The binder covers a largely helical surface of aq_532, an uncharacterized protein from Aquifex aeolicus, where charged side chains mingle with a few aromatic ones. Every structure and binding outcome here is a prediction from a modelled interface, not a measurement.

Target: SDYLLRAESLFSQLKDANAKEETPYLYGKVKGYYEAIKLYAVEYKEDRIKTLFTLMSKNTKKAVRGAYTEREPLTELITFEPRVYFEEYCDGIMDECFYEKHYEKEKFIELVDYFSLKRRVEFLRNHEGKYCAPFDFGMAEALFNAVSLELMQEKPDEKVLIALREKLEPILVMAEEKLRYAMKKELPCYRNRLSEHIGYWKP

Starting antibody Fv: VH: QVTLKESGPTLVKPTQTLTLTCTFSGFSLSTRGMGVAWIRQPPGKALEWLAHIYWDDDKYYYPALTNRLTITKDTSKNQVVLTMTNMDPVDTATYYCAHIEWSDYFPFDYWGQGTLVTVSS VL: EIVLTQSPDFQSVTPKEKVTITCRASQSISSYIHWYQQKPDQYPKLLIKYASQSFSGVPSRFSGSGSGTDFTLTINSLEAEDAATYYCHQYYSWPYTFGQGTKVEIK

Modelled complex:
Amino acid sequence: SDYLLRAESLFSQLKDANAKEETPYLYGKVKGYYEAIKLYAVEYKEDRIKTLFTLMSKNTKKAVRGAYTEREPLTELITFEPRVYFEEYCDGIMDECFYEKHYEKEKFIELVDYFSLKRRVEFLRNHEGKYCAPFDFGMAEALFNAVSLELMQEKPDEKVLIALREKLEPILVMAEEKLRYAMKKELPCYRNRLSEHIGYWKP
Amino acid sequence: QVTLKESGPTLVKPTQTLTLTCTFSGFSLSTRGMGVAWIRQPPGKALEWLAHIYWDDDKYYYPALTNRLTITKDTSKNQVVLTMTNMDPVDTATYYCAHIEWSDYFPFDYWGQGTLVTVSS
Amino acid sequence: EIVLTQSPDFQSVTPKEKVTITCRASQSISSYIHWYQQKPDQYPKLLIKYASQSFSGVPSRFSGSGSGTDFTLTINSLEAEDAATYYCHQYYSWPYTFGQGTKVEIK
């Protein structure tokens, strides 16, 4: 697919900007989108590839600009918010009613353990994952966004969801382990904590 | 669906050892990121986070109580046990166990109902 | 350890009016603070995390603000079901500590 060739061109821009060192979170996010595009290329799903490439390109532009300004803002987090339905079953003979909670696309949500993935990514995002595990967090966030986008499809693809989850899990674990270690040891990557301790400020 | 329930004695004499068991369902401590915390609340007073344990057996204790607290888990039984030695009337409190996730970092909707432990001679 | 001091200890508020609860930390905790709601005979429930981020399912009338040492929980228009004790909780460094609580009653 020509999207793969175009993606390599984006990596050239990242290399020229030294993005791996200067903007590792955004670099990881671009890499994660690229990995998702490769999965979809095997299945020739052009609409998914186009959407992911747009996100990849947008984050590449931010990484290049961020390398010159030394700023690395958090970028998009895409979450799937399934509708909840309640089914009421009443036994007219026993005059009893029972309620059962269901989610739209419940099968696919369970297949990837989506709510757990969402909480794990949100934890990293809310607790300095960008600073303590930038590359792994960025990559995990992009792969998670790809999972969310697939769940939003009319008919989600089980094979792609499984592949995305398998690629996401080890990266997410690495980010979590780095963050947990950093928090336990109070490493400098907690810049907000360090900068707000005036008597303990570090350059 | 996640549930937790505390069990153990409700009356303990001073100097005795308190042992509380948290039995839970809906998650497993074999799953990365999962943990269980013990929190207490003396009557009319603030909550106090006593200890927690993660899936990988990493353990944290409230510093002033480190010599009195022991937390252990039995993953196969879905249980976490808190032991607190040398109980004193000031330790009278409602004791809760709660689910924690490393990735959610203490944000949890799932607490046990709590068990009141009274320490009295 | 980090001490969290809430203010006021107690307030009685007319329905639909605004409630403001403050939490002051003994040292900077950046934005690493949660707010919990505890209704009578219930365990605490998470309302706000990371100073200002609403937890899932929390009504929009609840909001949090602040950073550093001074934090605020606001209930824009008090409802009857909001009568409870509210706690701030820091997770900046172990041991993680709670404020003493603020009891809110309906006048």
């Amino acid at each position: 697919s020509d999207y793969l060739l175009r993606a390599e061109s984006l990596f050239s821009q990242l290399k020229d900007a030294n993005a791996k060192e200067e903007t590792p979170y955004l670099y990881g996010k671009v890499k994660g989108y690229y990995e998702a595009i490769k999965l979809y290329a095997v299945e020739y799903k052009e609409d998914r590839i186009k959407t992911l490439f747009t996100l990849m390109s947008k984050n590449t532009k931010k990484a290049v600009r961020g390398a010159y300004t030394e700023r690395e803002p958090l970028t998009e987090l895409i979450t799937f918010e399934p509708r909840v339905y309640f089914e009421e079953y009443c036994d007219g003979i026993m005059d009893e009613c029972f309620y059962e909670k269901h989610y739209e696309k419940e099968k696919f949500i369970e297949l990837v353990d989506y709510f757990s993935l969402k909480r794990r990514v949100e934890f990293l995002r809310n607790h300095e994952g960008k600073y303590c595990a930038p590359f792994d967090f960025g990559m995990a966030e992009a792969l998670f966004n790809a999972v969310s986008l697939e769940l939003m499809q009319e008919k989600p693809d089980e094979k792609v969801l499984i592949a995305l989850r398998e690629k996401l899990e080890p990266i997410l674990v690495m980010a979590e382990e780095k963050l947990r270690y950093a928090m336990k040891k109070e490493l400098p990557c907690y810049r907000n904590r360090l900068s707000e301790h005036i008597g303990y400020w570090k350059p | 669906q996640v549930t937790l329930k505390e069990s153990g004695p409700t009356l303990v004499k001073p100097t005795q050892t308190l042992t509380l068991t948290c039995t839970f369902s809906g998650f497993s401590l074999s799953t990365r990121g999962m943990g269980v915390a013990w929190i207490r609340q003396p009557p009319g007073k603030a909550l106090e986070w006593l200890a927690h344990i993660y899936w990988d057996d990493d353990k944290y204790y409230y510093p002033a109580l480190t010599n009195r607290l022991t937390i252990t888990k039995d993953t196969s039984k879905n249980q976490v046990v808190l032991t607190m030695t040398n109980m004193d009337p000031v330790d009278t409190a409602t004791y809760y166990c709660a689910h924690i996730e490393w990735s959610d970092y203490f944000p949890f909707d799932y607490w046990g109902q709590g068990t009141l432990v009274t320490v009295s001679s | 350890e980090i001490v969290l001091t809430q203010s006021p200890d107690f307030q009685s508020v007319t329905p639909k009016e605004k409630v403001t609860i403050t939490c002051r930390a003994s040292q900077s905790i950046s934005s690493y603070i949660h707010w919990y709601q505890q209704k009578p005979d219930q365990y605490p429930k998470l309302l706000i995390k990371y100073a200002s981020q609403s937890f899932s399912g929390v009504p929009s009338r609840f909001s949090g603000s602040g950073s550093g040492t001074d934090f605020t929980l606001t209930i824009n228009s008090l409802e009857a079901e909001d009568a409870a004790t509210y706690y701030c909780h820091q997770y900046y460094s172990w041991p993680y500590t709670f404020g003493q609580g603020t009891k809110v009653e309906i006048k």

Binder residues are marked HC (heavy chain) or LC (light chain) and numbered sequentially along each chain; unmarked residues are the target's. Each design is built on and compared with the baseline, the best so far.

## Design 1

Q: Suppose HC W55Q/D104F and LC Y92Q were introduced. What would happen to binding?

A: Probably little change. Neither this design nor the starting antibody settles into a reliable pose, so there are no contacts to interpret. The baseline stays.

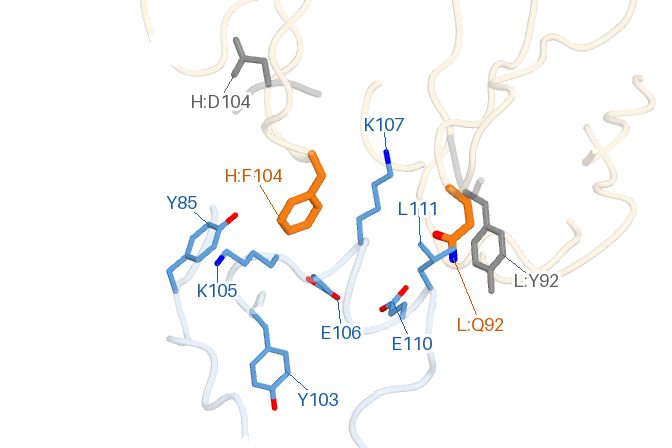
HC D104F and LC Y92Q near target Y85, Y103 and E106, with the old binder overlaid on the new pose (old side chains gray, new orange, target blue). These views use one predicted model apiece and draw its polar contacts as dashes; the text follows the consensus of the predictions, so the two can differ.

## Design 2

Q: What's the verdict on HC K59E/I100T and LC S93T?

A: Neutral: predicted binding is just as poor. The antibody still has no convincing placement, and the mutations are dropped.

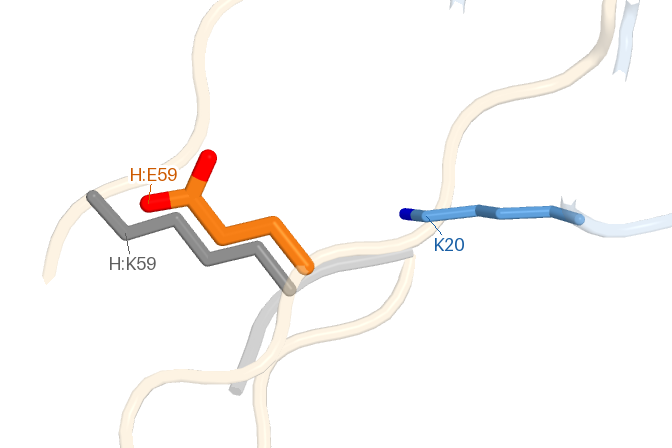
HC K59E and target K20, with the old binder overlaid on the new pose.

## Design 3

Q: What happens to affinity with HC I100T/S103N and LC S31R/H89Q/Y96R?

A: Predicted affinity rises sharply, and this becomes the baseline. A defined pose emerges, with HC N103 in CDR-H3 resting against R120 and F123 and hydrogen-bonding to E176. Asparagine reaches farther than serine, which may help. The other mutated residues make no lasting contact but could shape the loops, so none earns sole credit.

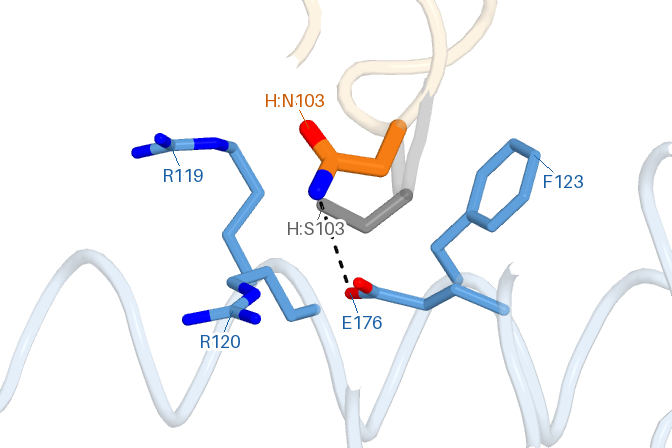
HC S103N with target R119, R120, F123 and E176.

## Design 4

Q: Do HC F106Y and LC R96Y damage the interface?

A: No, binding likely holds, and the baseline stays. HC F106 lies against F123 and M183, while the more polar tyrosine keeps only M183. A new hydrogen bond from the HC N103 backbone to R119 may compensate. LC 96 makes no steady contact either way.

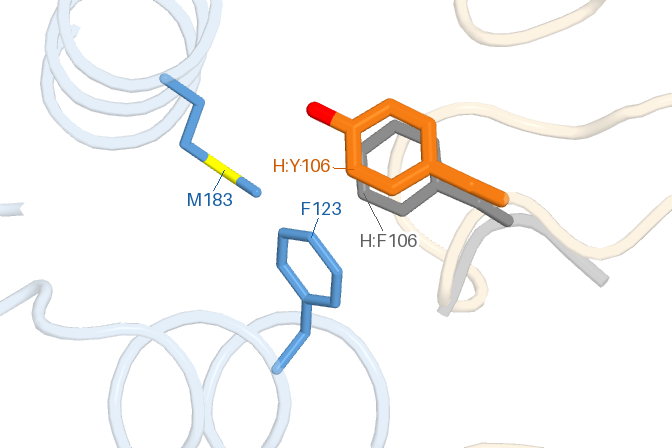
HC F106Y with target F123 and M183.

## Design 5

Q: Suppose we swap in HC G35S and LC Q53K/R96Y. Is that an upgrade?

A: No, a large predicted downgrade, and it is discarded. The pose is no longer reliable. Beforehand, only LC Q53 in CDR-L2 even grazes the target, at N126, so the contacts do not explain the loss.

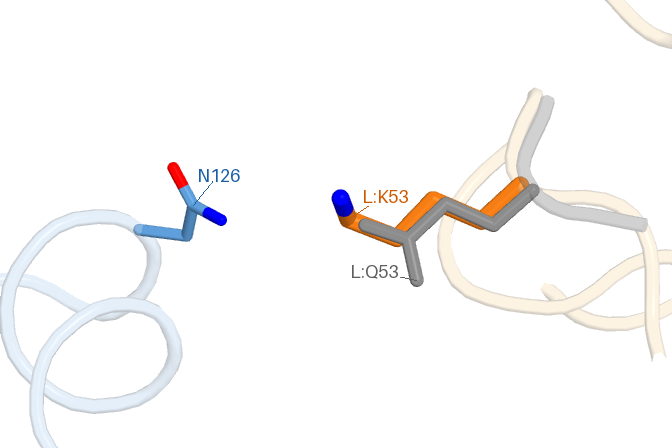
LC Q53K with target N126.

## Design 6

Q: How do HC W102F/F106W and LC S30R alter recognition?

A: Modelled recognition is about unchanged, so none is kept. LC R30 in CDR-L1 adds a salt bridge to E128 and a hydrogen bond to the Y190 backbone, though it sits near the positive R193. HC D58 and HC N103 also gain contacts. However, the smaller HC F102 loses L179 and the bulkier HC W106 loses F123, so gains and losses may cancel.

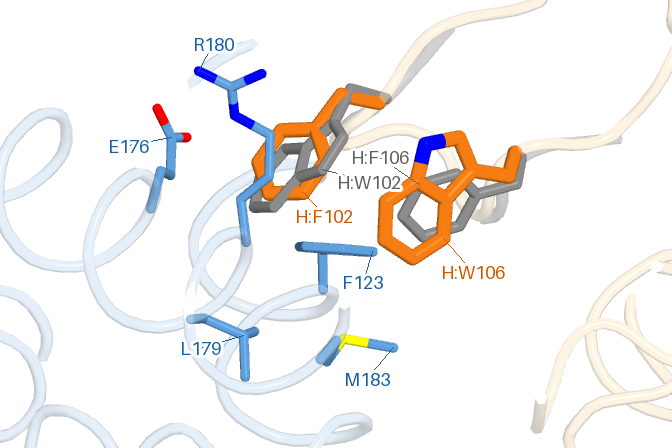
HC W102F/F106W with target F123, E176, L179, R180 and M183.

## Design 7

Q: Suppose HC Y54F and LC S30R/R31N/R96Y were introduced. What would binding do?

A: It would likely improve, and all carry forward. Where serine makes no lasting contact, LC R30 pairs with E128, hydrogen-bonds to the Y190 and R191 backbones, and leans on R193 despite their like charges. The other mutated residues stay off the target. Elsewhere, the HC K59 backbone and LC W94 gain hydrogen bonds with K184, while LC Y92 leaves R191. Arginine's reach plausibly helps, but it is never tested alone.

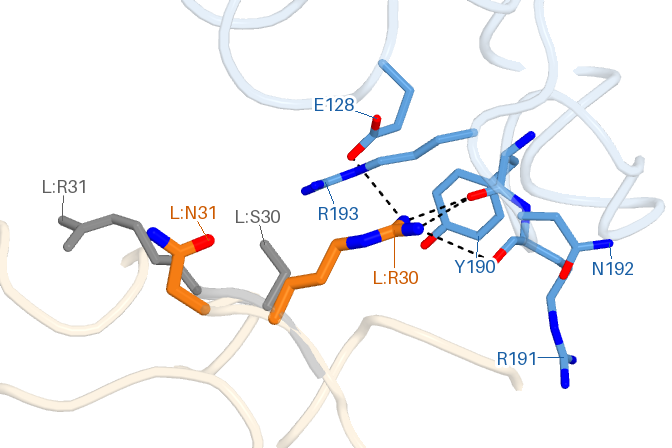
LC S30R/R31N with target E128, Y190, R191 and R193.

## Design 8

Q: What's the verdict on HC W55Y/N103L and LC S93K?

A: Unfavourable, with weaker predicted binding, so the baseline stands. HC L103 touches E176 but cannot hydrogen-bond to it, and loses R120 and F123. LC K93 likewise trades a hydrogen bond to E186 for simple contact. In CDR-H2, HC Y55 gives up R180 for a hydrogen bond to E177. HC W102 and HC F106 also leave F123, suggesting a less well-seated CDR-H3.

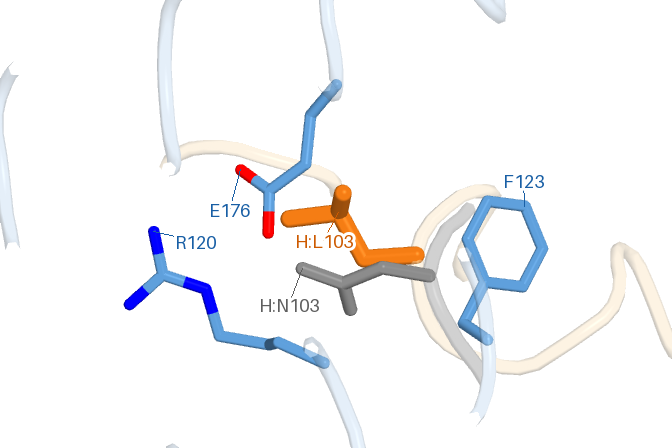
HC N103L with target R120, F123 and E176.

## Design 9

Q: What happens to affinity with HC F54Y/H99R and LC N31S?

A: Computed affinity holds steady, as does the baseline. None of these positions engages the target steadily, before or after. Added contacts from LC R30 to E128, and from LC Y92 and LC S93 to R191, bring no evident benefit.

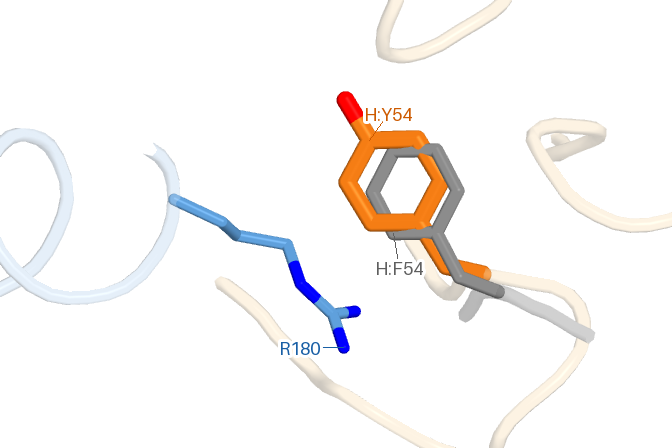
HC F54Y with target R180.

## Design 10

Q: Does HC D56Y/W102L/Y105L/F106L damage the interface?

A: Yes, binding likely suffers badly, and the design is dropped. No dependable pose remains. In the baseline, HC D56 forms a salt bridge with R180, and all three aromatics touch F123. HC W102 also meets E176 and R180, HC Y105 meets H127 and N126, and HC F106 meets M183. Leucines probably cannot replace those broad rings, though the lost charge may matter too.

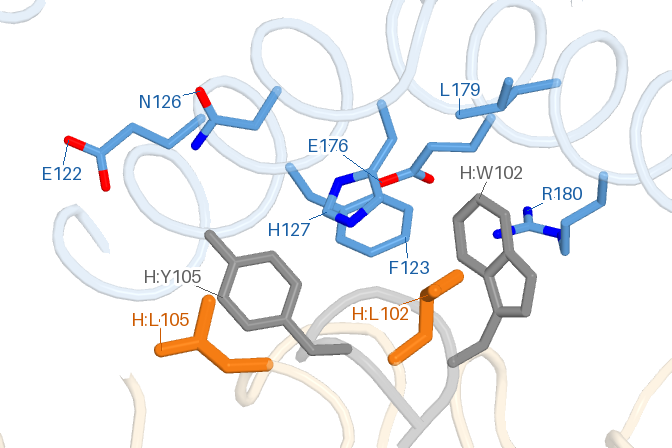
HC W102L/Y105L with target F123, N126, H127, E176 and R180.

## Design 11

Q: Would swapping in HC G33S be an upgrade?

A: No, a slight predicted downgrade, and the baseline stays. Neither residue at this CDR-H1 position holds a target contact. LC W94 loses its hydrogen bond to the K184 backbone, suggesting an indirect effect.

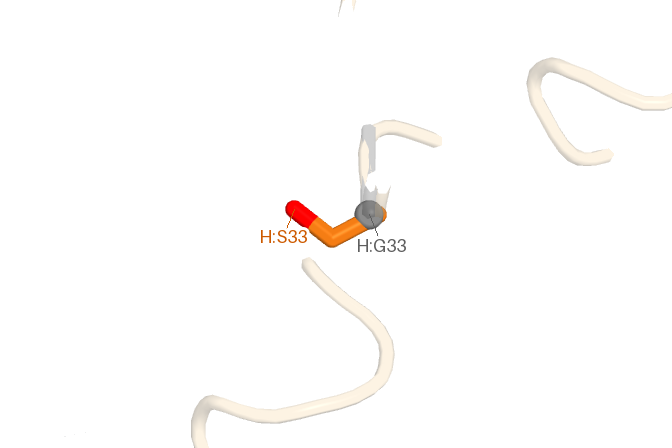
HC G33S, with no target residue close enough to draw.

## Design 12

Q: How do HC G33S/F54Y/W102F and LC N31S/W94Y alter recognition?

A: Modelled recognition improves slightly, making this the baseline. HC F102 keeps E176 and R180 but loses F123, and HC Y54 now brushes R180. LC Y94 only skims K184 and E186, without tryptophan's hydrogen bond. HC 33 and LC 31 stay out of contact. New packing of HC R32 and HC N103 against E176 may outweigh the losses, but no single mutation can be credited.

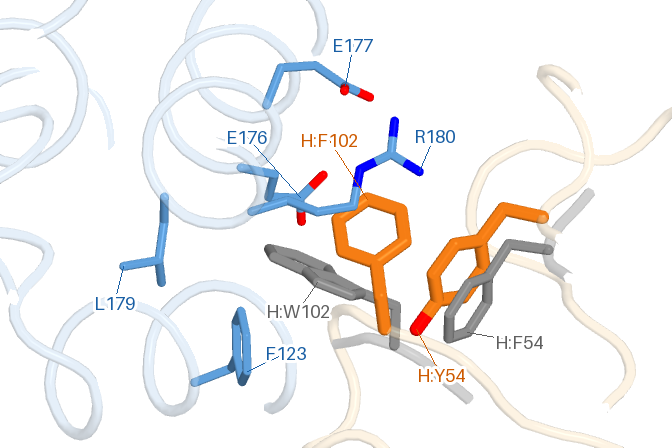
HC F54Y/W102F with target F123, E176, E177 and R180.

## Design 13

Q: Suppose HC D104E and LC Y96W were introduced. What would happen to binding?

A: Probably little change, so neither is kept. The longer HC E104 preserves the salt bridge to R119 without aspartate's packing, suggesting that the charge is what counts. LC 96 still makes no steady contact. HC F102 regains F123, while HC N103 loses packing against E176.

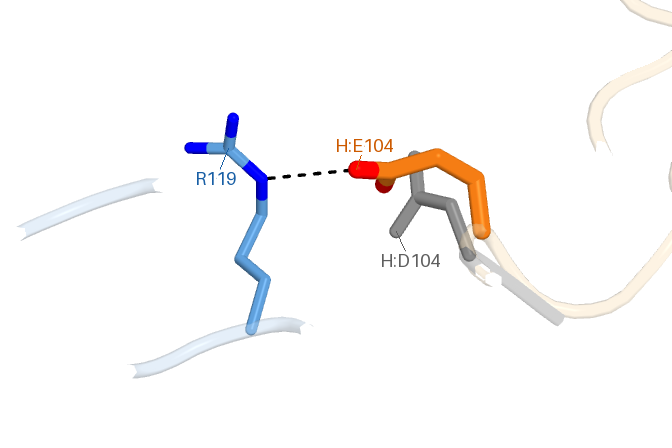
HC D104E with target R119.

## Design 14

Q: What's the verdict on HC F102L and LC Y94W?

A: Strongly unfavourable, with far weaker predicted binding, so the baseline stands. The pose becomes unreliable. HC F102 had lain against E176 and R180, whereas LC Y94 only skimmed K184 and E186. Since earlier baselines accommodate LC W94, losing the ring at HC 102 is the likelier cause.

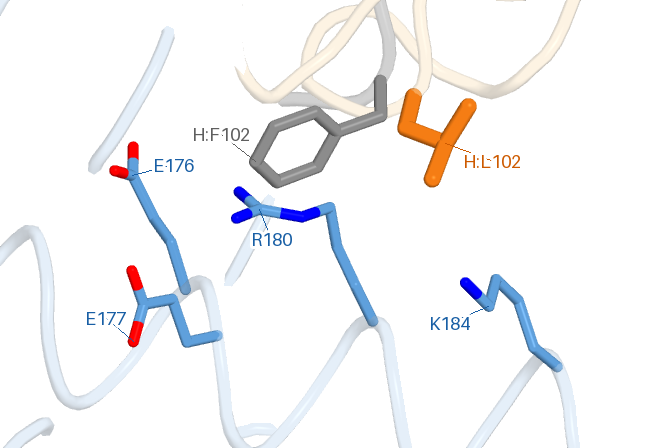
HC F102L with target E176, E177, R180 and K184.

## What this target wants

Design 12 is the best overall, with a confidently modelled interface and far better predicted binding than the start. Its net mutations are HC G33S/I100T/W102F/S103N and LC S30R/H89Q/W94Y.

Final design: VH: QVTLKESGPTLVKPTQTLTLTCTFSGFSLSTRSMGVAWIRQPPGKALEWLAHIYWDDDKYYYPALTNRLTITKDTSKNQVVLTMTNMDPVDTATYYCAHTEFNDYFPFDYWGQGTLVTVSS VL: EIVLTQSPDFQSVTPKEKVTITCRASQSIRSYIHWYQQKPDQYPKLLIKYASQSFSGVPSRFSGSGSGTDFTLTINSLEAEDAATYYCQQYYSYPYTFGQGTKVEIK

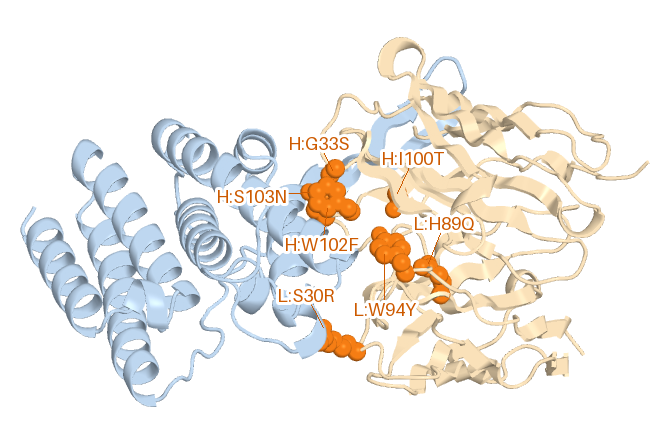
The final complex, with the target pale blue, the binder pale orange and side chains that differ from the start as orange spheres.

The predictions favour an aromatic CDR-H3: phenylalanine or tryptophan at HC 102 against E176 and R180, HC Y105 against F123 and H127, and a ring at HC 106 against M183. Between these, they favour asparagine at HC 103 to hydrogen-bond with E176, and either acid at HC 104 for R119.

Around that core, the modelled interface matches charges: HC R32 with E176 and E177, HC D56 with R180, HC D58 with R180 and K184, and LC R30 with E128. LC Y32, LC Y50, LC Y91 and LC Y92 cover the patch around H127 and Y190, while LC S93 hydrogen-bonds to E186.

The predictions argue against leucine in this stretch of CDR-H3, most clearly at HC 102, although those mutations always come with others. They also counsel care at positions with little or no contact, where mutations can still unsettle the modelled pose.